# Antibody Fv mutations against a DUF1707 domain-containing protein

The target was a DUF1707 domain-containing protein from Synechococcaceae cyanobacterium SM2_3_1.

Target sequence: MDIASVRAIVDRALADGKLTAAEHDEIEAAILADGVVTVEEMELLESIAEQVRQGQIELIGPDGRPV

Starting Fv, with heavy (HC) and light (LC) chains each numbered sequentially: VH: QVQLQESGPGLVAPSQSLSITCTVSGFSLSSSSVNWVRQPPGKGLEWLGMISSDGITFYNSALKSRLSISKDNSKSQVFLKMNSLHTDDTARYYCARTYFFIIKYWGQGTTLTVSS VL: DIVLTQSPASLSASVGETVTITCRASGNVRSWLAWYQQKQGKSPQLLVYYAFVLVDGVPSRFSGSGSGTQYSLKINSLQPEDFGSYYCQHNYNFPYTFGGGTKLEIK

Predicted starting complex, target first:
């Protein structure tokens, strides 16, 4: 999964306010795929984290409940 | 529900090698990352390393030359191997699942004693 | 590698007091900082992630704050179940590291 696909997942999560466990798994795998987190990948992760801090995205655990 | 359980040899002599197994349930290792953390008696937590869903590994810098993390997705098992054991490696060893780069779900830990 | 320095290393306090534990990072961790509680004989439990997001079910008397290299965990109106050890941990980059811990004891 490339960075553009990760951005699409983030945009979908912003639309409904939730990031699912499956989406988390896809993002993590894409970010870690080459053993190096790039600056662009880190900026995307920071954007997600900030939206979680501000309450715009809720992280949903594998049990379907908030983290 | 997410569960992790560590099992290991309990007692090992110095200079030998350690192998600890983390058996997981409630999630797939093909889609999740697992960390190893240890805690010597009466001391703090020390991160040892992580294996990603695709098998990419990351290690504690000071221990990297002695550590190897691997897994078997079909058996739901993650393995920690450490060579050239010292008495200072005596600790409780935990495996723990990452969730969005956050270490949240911990096993109970297993105690390793390195002693003659 | 980023070193996390917690202070104080130990702290005595009474039930009902408010305490603050600090975590200083040797480099900017961009608020990728977590706090764990560990009661004696138990596994660590996540309290706070992303510097100040409370884990679901953690009492609101706990709060995290900070940015850059300076972070804090505040516990308002201490309860008997809050005594134990506390660790900060960063996940900004590899390797992840923990702070040295703070032992919170009843006075």
């Amino acid at each position: 999964m490339d960075i553009a696909s990760v951005r699409a997942i983030v945009d979908r999560a912003l639309a409904d306010g939730k990031l699912t466990a499956a989406e988390h798994d896809e993002i993590e795998a894409a970010i870690l795929a080459d053993g190096v987190v790039t600056v662009e990948e880190m900026e995307l992760l920071e954007s997600i984290a900030e939206q979680v801090r501000q309450g715009q995205i809720e992280l949903i655990g594998p049990d379907g409940r908030p983290v | 529900q997410v569960q992790l359980q560590e099992s290991g040899p309990g007692l090992v002599a110095p200079s030998q090698s350690l192998s600890i197994t983390c058996t997981v349930s409630g999630f797939s290792l093909s889609s999740s990352s697992v960390n190893w953390v240890r805690q010597p008696p009466g001391k703090g937590l020390e991160w040892l390393g992580m294996i990603s869903s695709d098998g990419i590994t990351f290690y504690n810098s000071a221990l990297k030359s002695r550590l190897s993390i691997s897994k078997d997705n079909s058996k739901s098992q993650v393995f920690l191997k450490m060579n050239s054991l010292h008495t200072d490696d005596t600790a409780r060893y935990y495996c723990a699942r990452t969730y969005f780069f956050i270490i949240k779900y911990w096993g109970q830990g297993t105690t390793l004693t390195v002693s003659s | 590698d980023i070193v996390l320095t917690q202070s104080p290393a130990s702290l005595s306090a009474s039930v009902g007091e408010t305490v603050t534990i600090t975590c200083r990072a040797s480099g900017n961790v961009r608020s990728w900082l977590a706090w764990y509680q560990q009661k004696q004989g138990k596994s660590p439990q996540l309290l706070v992630y992303y510097a100040f997001v409370l884990v679901d079910g953690v009492p609101s008397r706990f709060s995290g704050s900070g940015s850059g290299t300076q972070y804090s965990l505040k516990i308002n109106s201490l309860q008997p179940e809050d005594f134990g050890s506390y660790y900060c941990q960063h996940n900004y980059n590899f390797p992840y590291t923990f702070g040295g811990g703070t032992k919170l004891e009843i006075k």

All structures and effects on binding described here were predicted by computation, not measured.

## 1. HC D54Y and LC F52D

The variant with HC D54Y and LC F52D showed a gain in predicted affinity. In CDR-H2, HC D54 had only grazed target A29, whereas tyrosine lay against A29 and A33, small helical residues that leave room for a ring. In CDR-L2, LC F52 had rested against target R53, and aspartate added a salt bridge to that contact. Either change could have contributed, and both were carried forward.

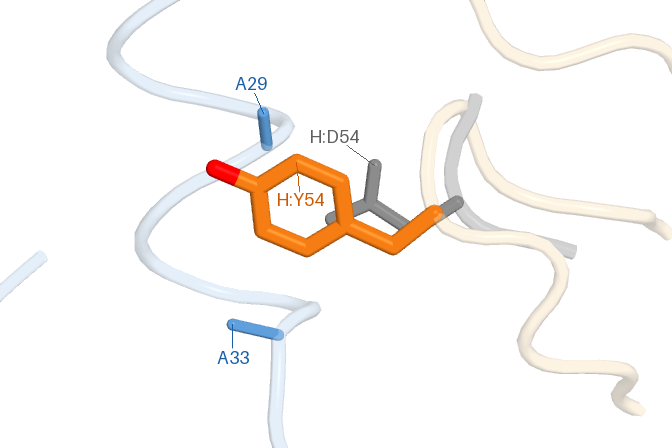
HC D54Y with target A29 and A33; close-ups show the old side chain in gray, the new one in orange and target residues in blue. Only one of the repeated predictions is pictured each time, with dashes for its possible hydrogen bonds; a bond that most other predictions lack is treated as absent in the text.

## 2. HC S52V and HC F101Y

Given HC S52V and HC F101Y, the binder was expected to bind worse than the best design so far. Valine in CDR-H2 kept the serine's contact with target L32. In CDR-H3, HC F101 had met target E28, I31, L32 and L45, and tyrosine lost I31. Its hydroxyl may have suited this largely nonpolar patch poorly. Neither mutation was kept.

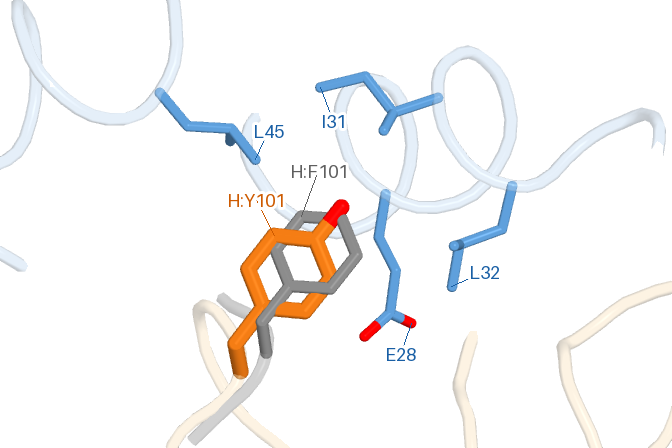
HC F101Y with target E28, I31, L32 and L45.

## 3. HC S52G and HC I56K

For HC S52G with HC I56K, both in CDR-H2, the verdict was a predicted loss. Glycine gave up the serine's contact with target L32. Lysine, like the isoleucine before it, only skirted target L32, A33 and G35, and it approached D34 without forming a salt bridge. Nothing appeared to offset the lost packing, and the pair was dropped.

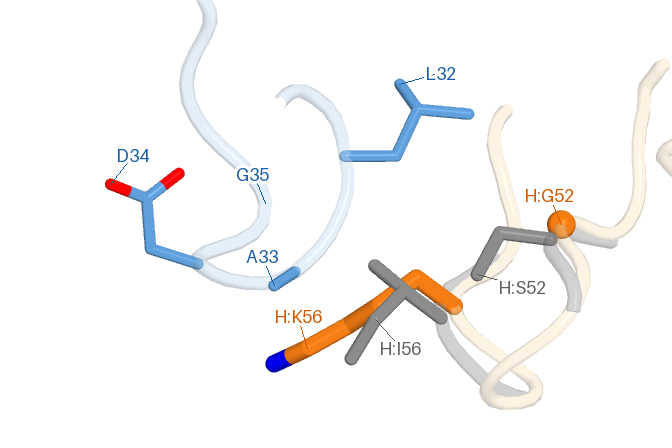
HC I56K and HC S52G with target L32, A33, D34 and G35.

## 4. LC A51I and LC D56Y

The CDR-L2 variant LC A51I with LC D56Y gained predicted affinity. Isoleucine pressed against target R53, which alanine had scarcely reached, plausibly using the arginine's aliphatic stem. Tyrosine preserved the aspartate's contact with target P66 and its backbone hydrogen bond to V67. Elsewhere, LC R30 gained a salt bridge to target E43 and LC S31 a hydrogen bond to E46, while LC Y50 lost E50. Both mutations joined the best design so far.

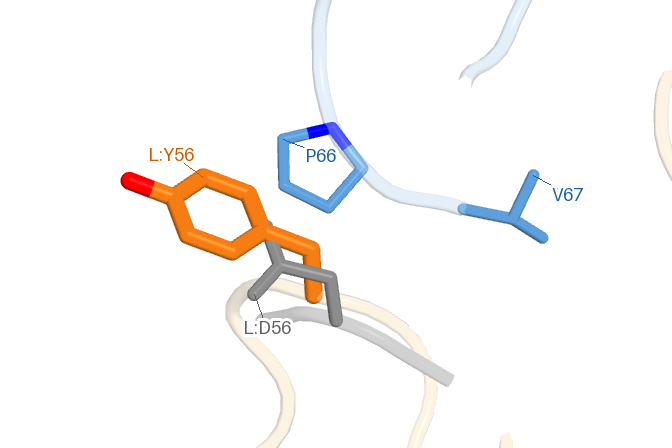
LC D56Y with target P66 and V67.

## 5. HC T98H and LC R30S

With HC T98H and LC R30S, the binder was predicted to bind less well. Histidine in CDR-H3 made a hydrogen bond to target E28, which threonine had only brushed. In CDR-L1, however, serine replaced the arginine's salt bridges to target E43 and E46 with a hydrogen bond to E46. Removing a positive charge from this acidic helix probably outweighed the new contact. Both mutations were discarded.

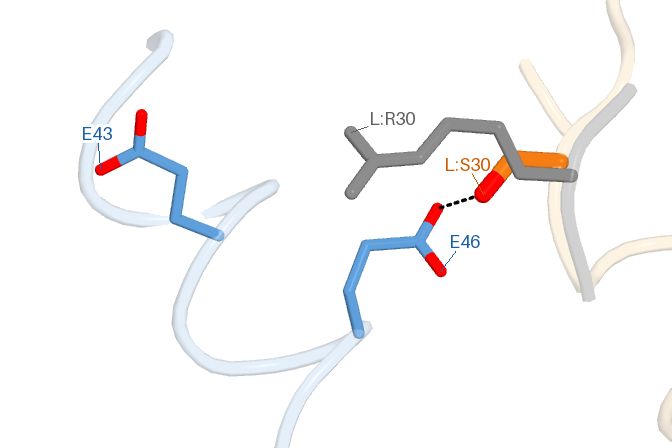
LC R30S with target E43 and E46.

## 6. LC Y49R and LC Y50P

LC Y49R with LC Y50P returned a large predicted loss and was set aside. At framework position LC 49, arginine retained target L59 but lost V67. In CDR-L2, LC Y50 had covered target A49, V52 and R53 and formed a backbone hydrogen bond to R53; proline held no stable contact. Proline lacks both an aromatic face and a backbone NH, and it may also have distorted the loop.

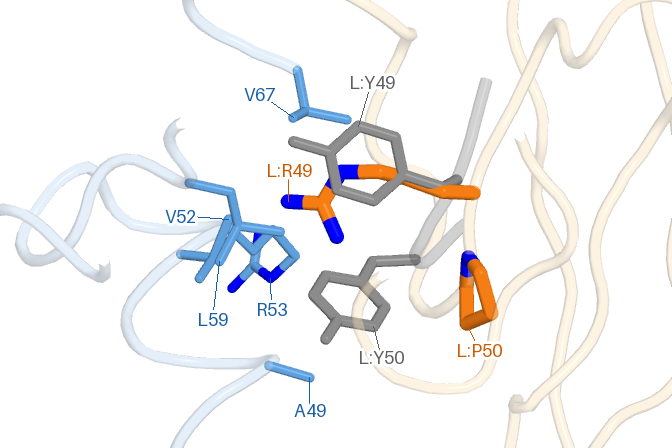
LC Y49R and LC Y50P with target A49, V52, R53, L59 and V67.

## 7. HC F101L and LC F94L

The variant carrying HC F101L and LC F94L lost predicted affinity. Leucine at HC 101 touched only target E28, giving up I31, L32, L45 and a backbone hydrogen bond to E28. In CDR-L3, leucine no longer reached target L32. The neighboring HC F100 also lost target L45 and I48. Hydrophobicity alone seemed insufficient without the reach of the rings, and both phenylalanines stayed.

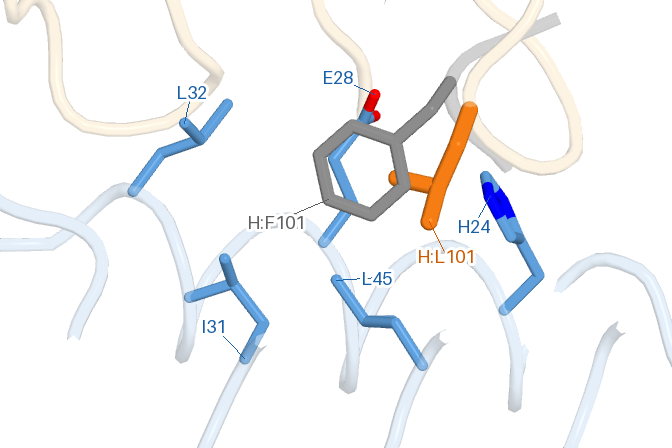
HC F101L with target H24, E28, I31, L32 and L45.

## 8. HC R97L and LC V53M

Given HC R97L and LC V53M, the binder was expected to bind more weakly. Leucine in CDR-H3 removed the arginine's salt bridge to target D25 and supplied no lasting contact in its place. Methionine in CDR-L2 met target V52 and R53 just as valine had. The lost charge pair was the more visible cost, although it was not tested alone. Neither mutation was retained.

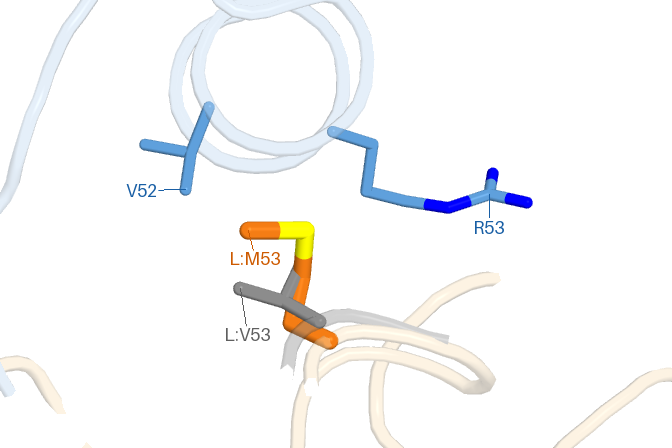
LC V53M with target V52 and R53.

## 9. HC I56L and HC F101L

The verdict on HC I56L with HC F101L was a predicted loss. Leucine at HC 56 settled against target A33 and D34, where isoleucine had made only glancing contact. Leucine at HC 101 again kept E28 but lost I31, L32 and L45. The repeat of this pattern with a different partner mutation supported a need for the phenylalanine. The pair was not kept.

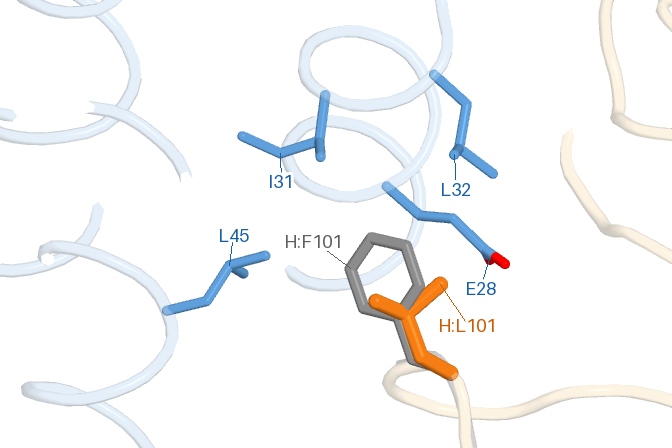
HC F101L with target E28, I31, L32 and L45.

## 10. LC I51A and LC D52A

The variant with LC I51A and LC D52A fell in predicted affinity. The alanines removed both the isoleucine's packing against target R53 and the aspartate's salt bridge to it. The bonds from LC R30 to target E43 and from LC S31 to E46 also disappeared. This supported the joint value of the original residues without separating their roles, and both stayed in place.

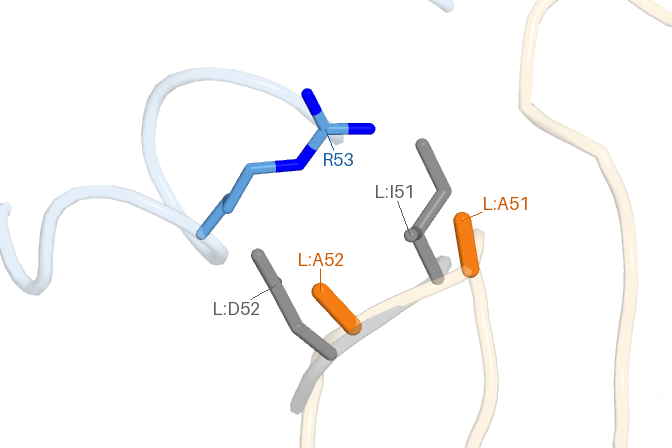
LC I51A and LC D52A with target R53.

## 11. HC I56V and HC I102V

With HC I56V and HC I102V, the binder was predicted to bind about as well as the best design so far. Valine at HC 56 made firmer contact with target G35, while valine in CDR-H3 lost a marginal contact with L59. Elsewhere, HC S31 gained a hydrogen bond to target D25 as HC R97 lost its salt bridge there. These changes may have balanced out, and the variant was not adopted.

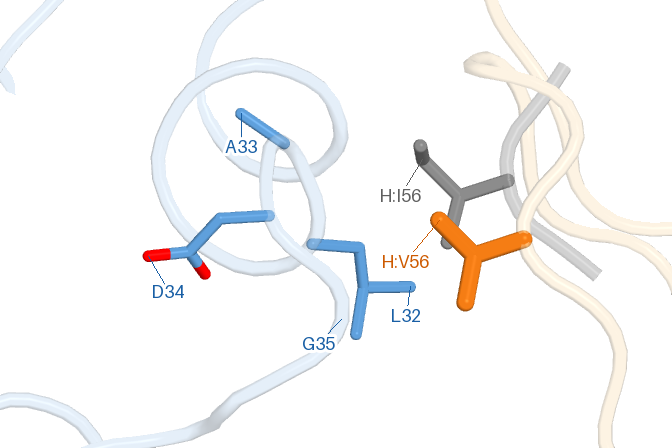
HC I56V with target L32, A33, D34 and G35.

## 12. HC S31R and HC F101E

HC S31R with HC F101E was judged a predicted loss. Arginine in CDR-H1 made closer contact with target D25 than serine had, but formed no salt bridge. Glutamate at HC 101 abandoned target I31, L32 and L45 and placed a negative charge near E28. Lost nonpolar packing and charge repulsion were plausible causes, and both mutations were dropped.

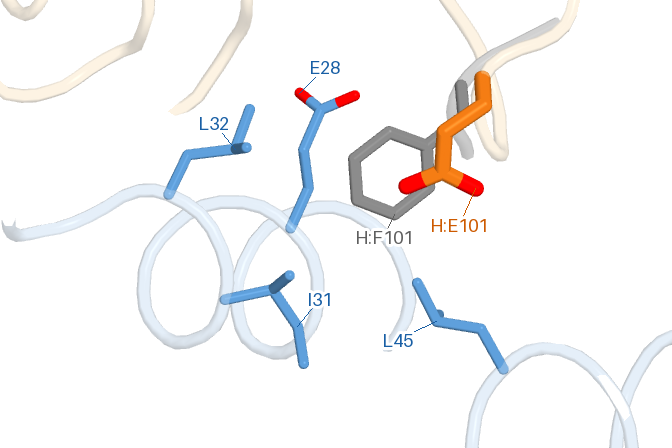
HC F101E with target E28, I31, L32 and L45.

## 13. LC S31G and LC F94I

The variant combining LC S31G and LC F94I had lower predicted affinity. Glycine in CDR-L1 lost the serine's hydrogen bond to target E46. Isoleucine at LC 94, like leucine earlier, failed to reach target L32. New contacts from HC M50 to L32 and from HC T98 to E28 apparently did not compensate. Neither mutation was carried forward.

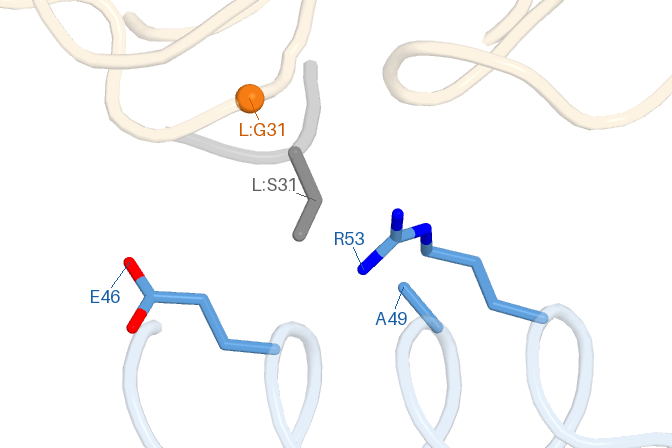
LC S31G with target E46, A49 and R53.

## 14. HC I56V and HC Y99E

Given HC I56V and HC Y99E, the binder was expected to bind better. Valine this time rested against target A33. In CDR-H3, tyrosine had spanned target A21, H24, L59, I60, G61 and V67, with a hydrogen bond to the I60 backbone. Glutamate kept only H24 and V67 and sat near the like-charged D25, but it hydrogen-bonded to H24.

Backbone hydrogen bonds also appeared between HC F100 and target E28, and from LC Y49 to the main chain of target V67. The near-neutral result of step 11 pointed toward the glutamate, though no variant isolated it, and its own contacts did not fully explain the gain. Both mutations were kept.

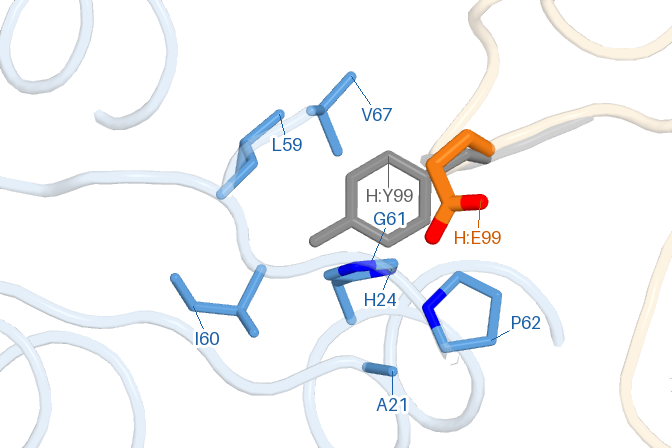
HC Y99E with target A21, H24, L59, I60, G61, P62 and V67.

## 15. HC F100Y and HC F101A

For HC F100Y with HC F101A, the verdict was a large predicted loss. Tyrosine kept target H24, I27, L45 and I48 and added L19, but lost L59 and E28, including the backbone hydrogen bond. Alanine at HC 101 lost I31, L32 and L45 and only grazed E28. Disrupting these adjacent CDR-H3 residues probably undermined the hydrophobic core of the interface. The pair was discarded.

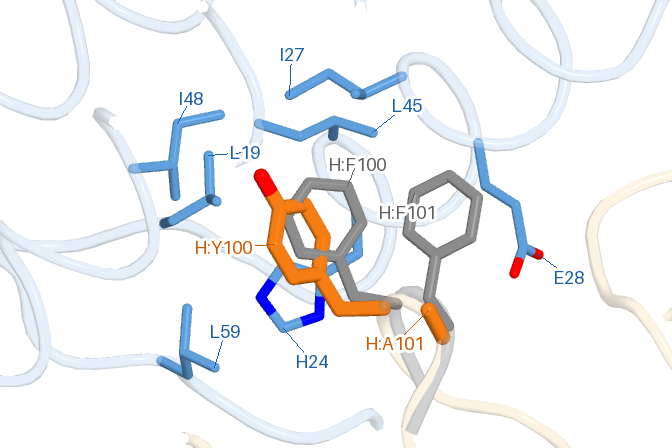
HC F100Y and HC F101A with target L19, H24, I27, E28, L45, I48 and L59.

## 16. LC R30Y and LC Y49M

The variant with LC R30Y and LC Y49M showed a steep drop in predicted affinity. Tyrosine at LC 30 lost the salt bridge to target E43 and hardly reached E46. Methionine preserved packing against target L59 and V67 but lacked the hydroxyl to bond with the V67 backbone. HC E99 also lost target H24, suggesting that the disturbance spread across the interface. Neither mutation was kept.

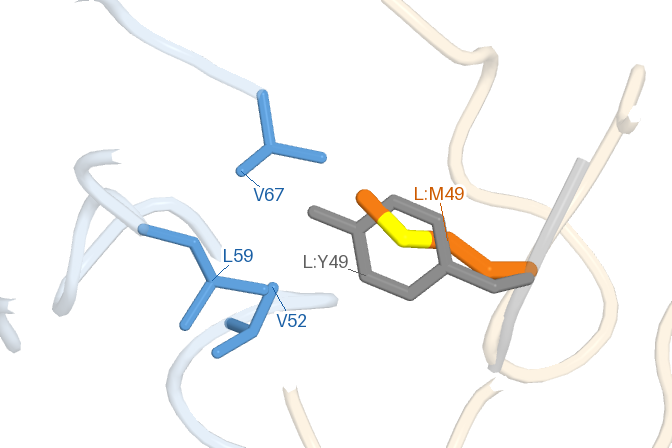
LC Y49M with target V52, L59 and V67.

## 17. HC Y54D and HC E99F

With HC Y54D and HC E99F, the binder was predicted to bind worse. Restoring aspartate gave up the tyrosine's packing against target A29 and A33. Phenylalanine spread across target A21, H24, I60, G61, P62 and V67 but could not supply the glutamate's hydrogen bond to H24. The bonds gained by HC F100 and LC Y49 in step 14 also vanished. Broader coverage at HC 99 thus did not rescue the pair, which was dropped.

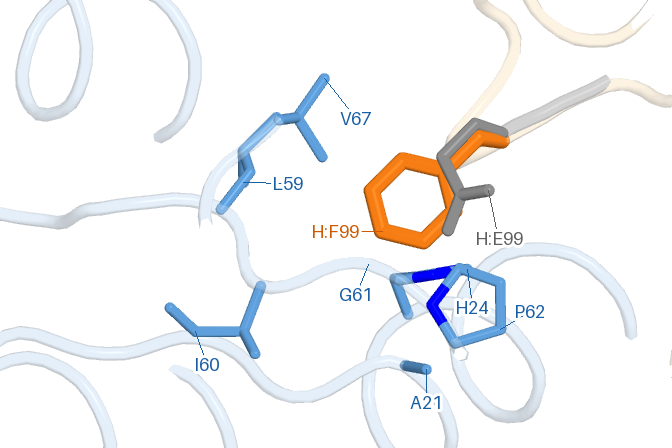
HC E99F with target A21, H24, L59, I60, G61, P62 and V67.

## Best design and target preferences

The best design came from step 14 and carried HC D54Y, I56V and Y99E with LC A51I, F52D and D56Y. It was predicted to bind far better than the starting Fv, with a confidently modelled interface.

Final sequence: VH: QVQLQESGPGLVAPSQSLSITCTVSGFSLSSSSVNWVRQPPGKGLEWLGMISSYGVTFYNSALKSRLSISKDNSKSQVFLKMNSLHTDDTARYYCARTEFFIIKYWGQGTTLTVSS VL: DIVLTQSPASLSASVGETVTITCRASGNVRSWLAWYQQKQGKSPQLLVYYIDVLVYGVPSRFSGSGSGTQYSLKINSLQPEDFGSYYCQHNYNFPYTFGGGTKLEIK

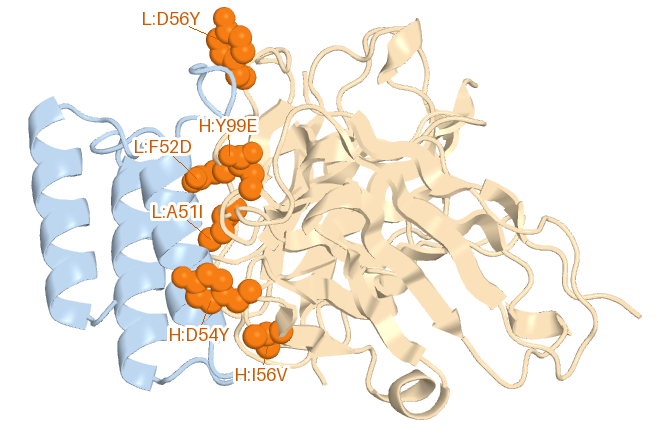
The final complex, with the target in pale blue, the binder in pale orange and side chains that differ from the start as orange spheres.

The predictions favored an aromatic core, with HC F100 and F101 covering target I27, I31, L32, L45 and I48. Every variant that replaced HC F101 fared worse. Further rings were favored at LC F94 against target L32, HC Y54 over A29 and A33, LC Y50 along A49, V52 and R53, and LC Y49 against L59 and V67.

Around this core, the predictions favored complementary charge and hydrogen bonding: LC R30 and S31 facing target E43 and E46, LC D52 with the nonpolar LC I51 at target R53, and HC E99 at target H24. HC 56 appeared to tolerate valine in place of isoleucine.

They disfavored smaller or acidic side chains at HC 101, aliphatic replacements at LC 94, proline at LC 50, and removal of the arginines at LC 30 and HC 97. Because every step paired two mutations, these preferences remained inferences about individual positions.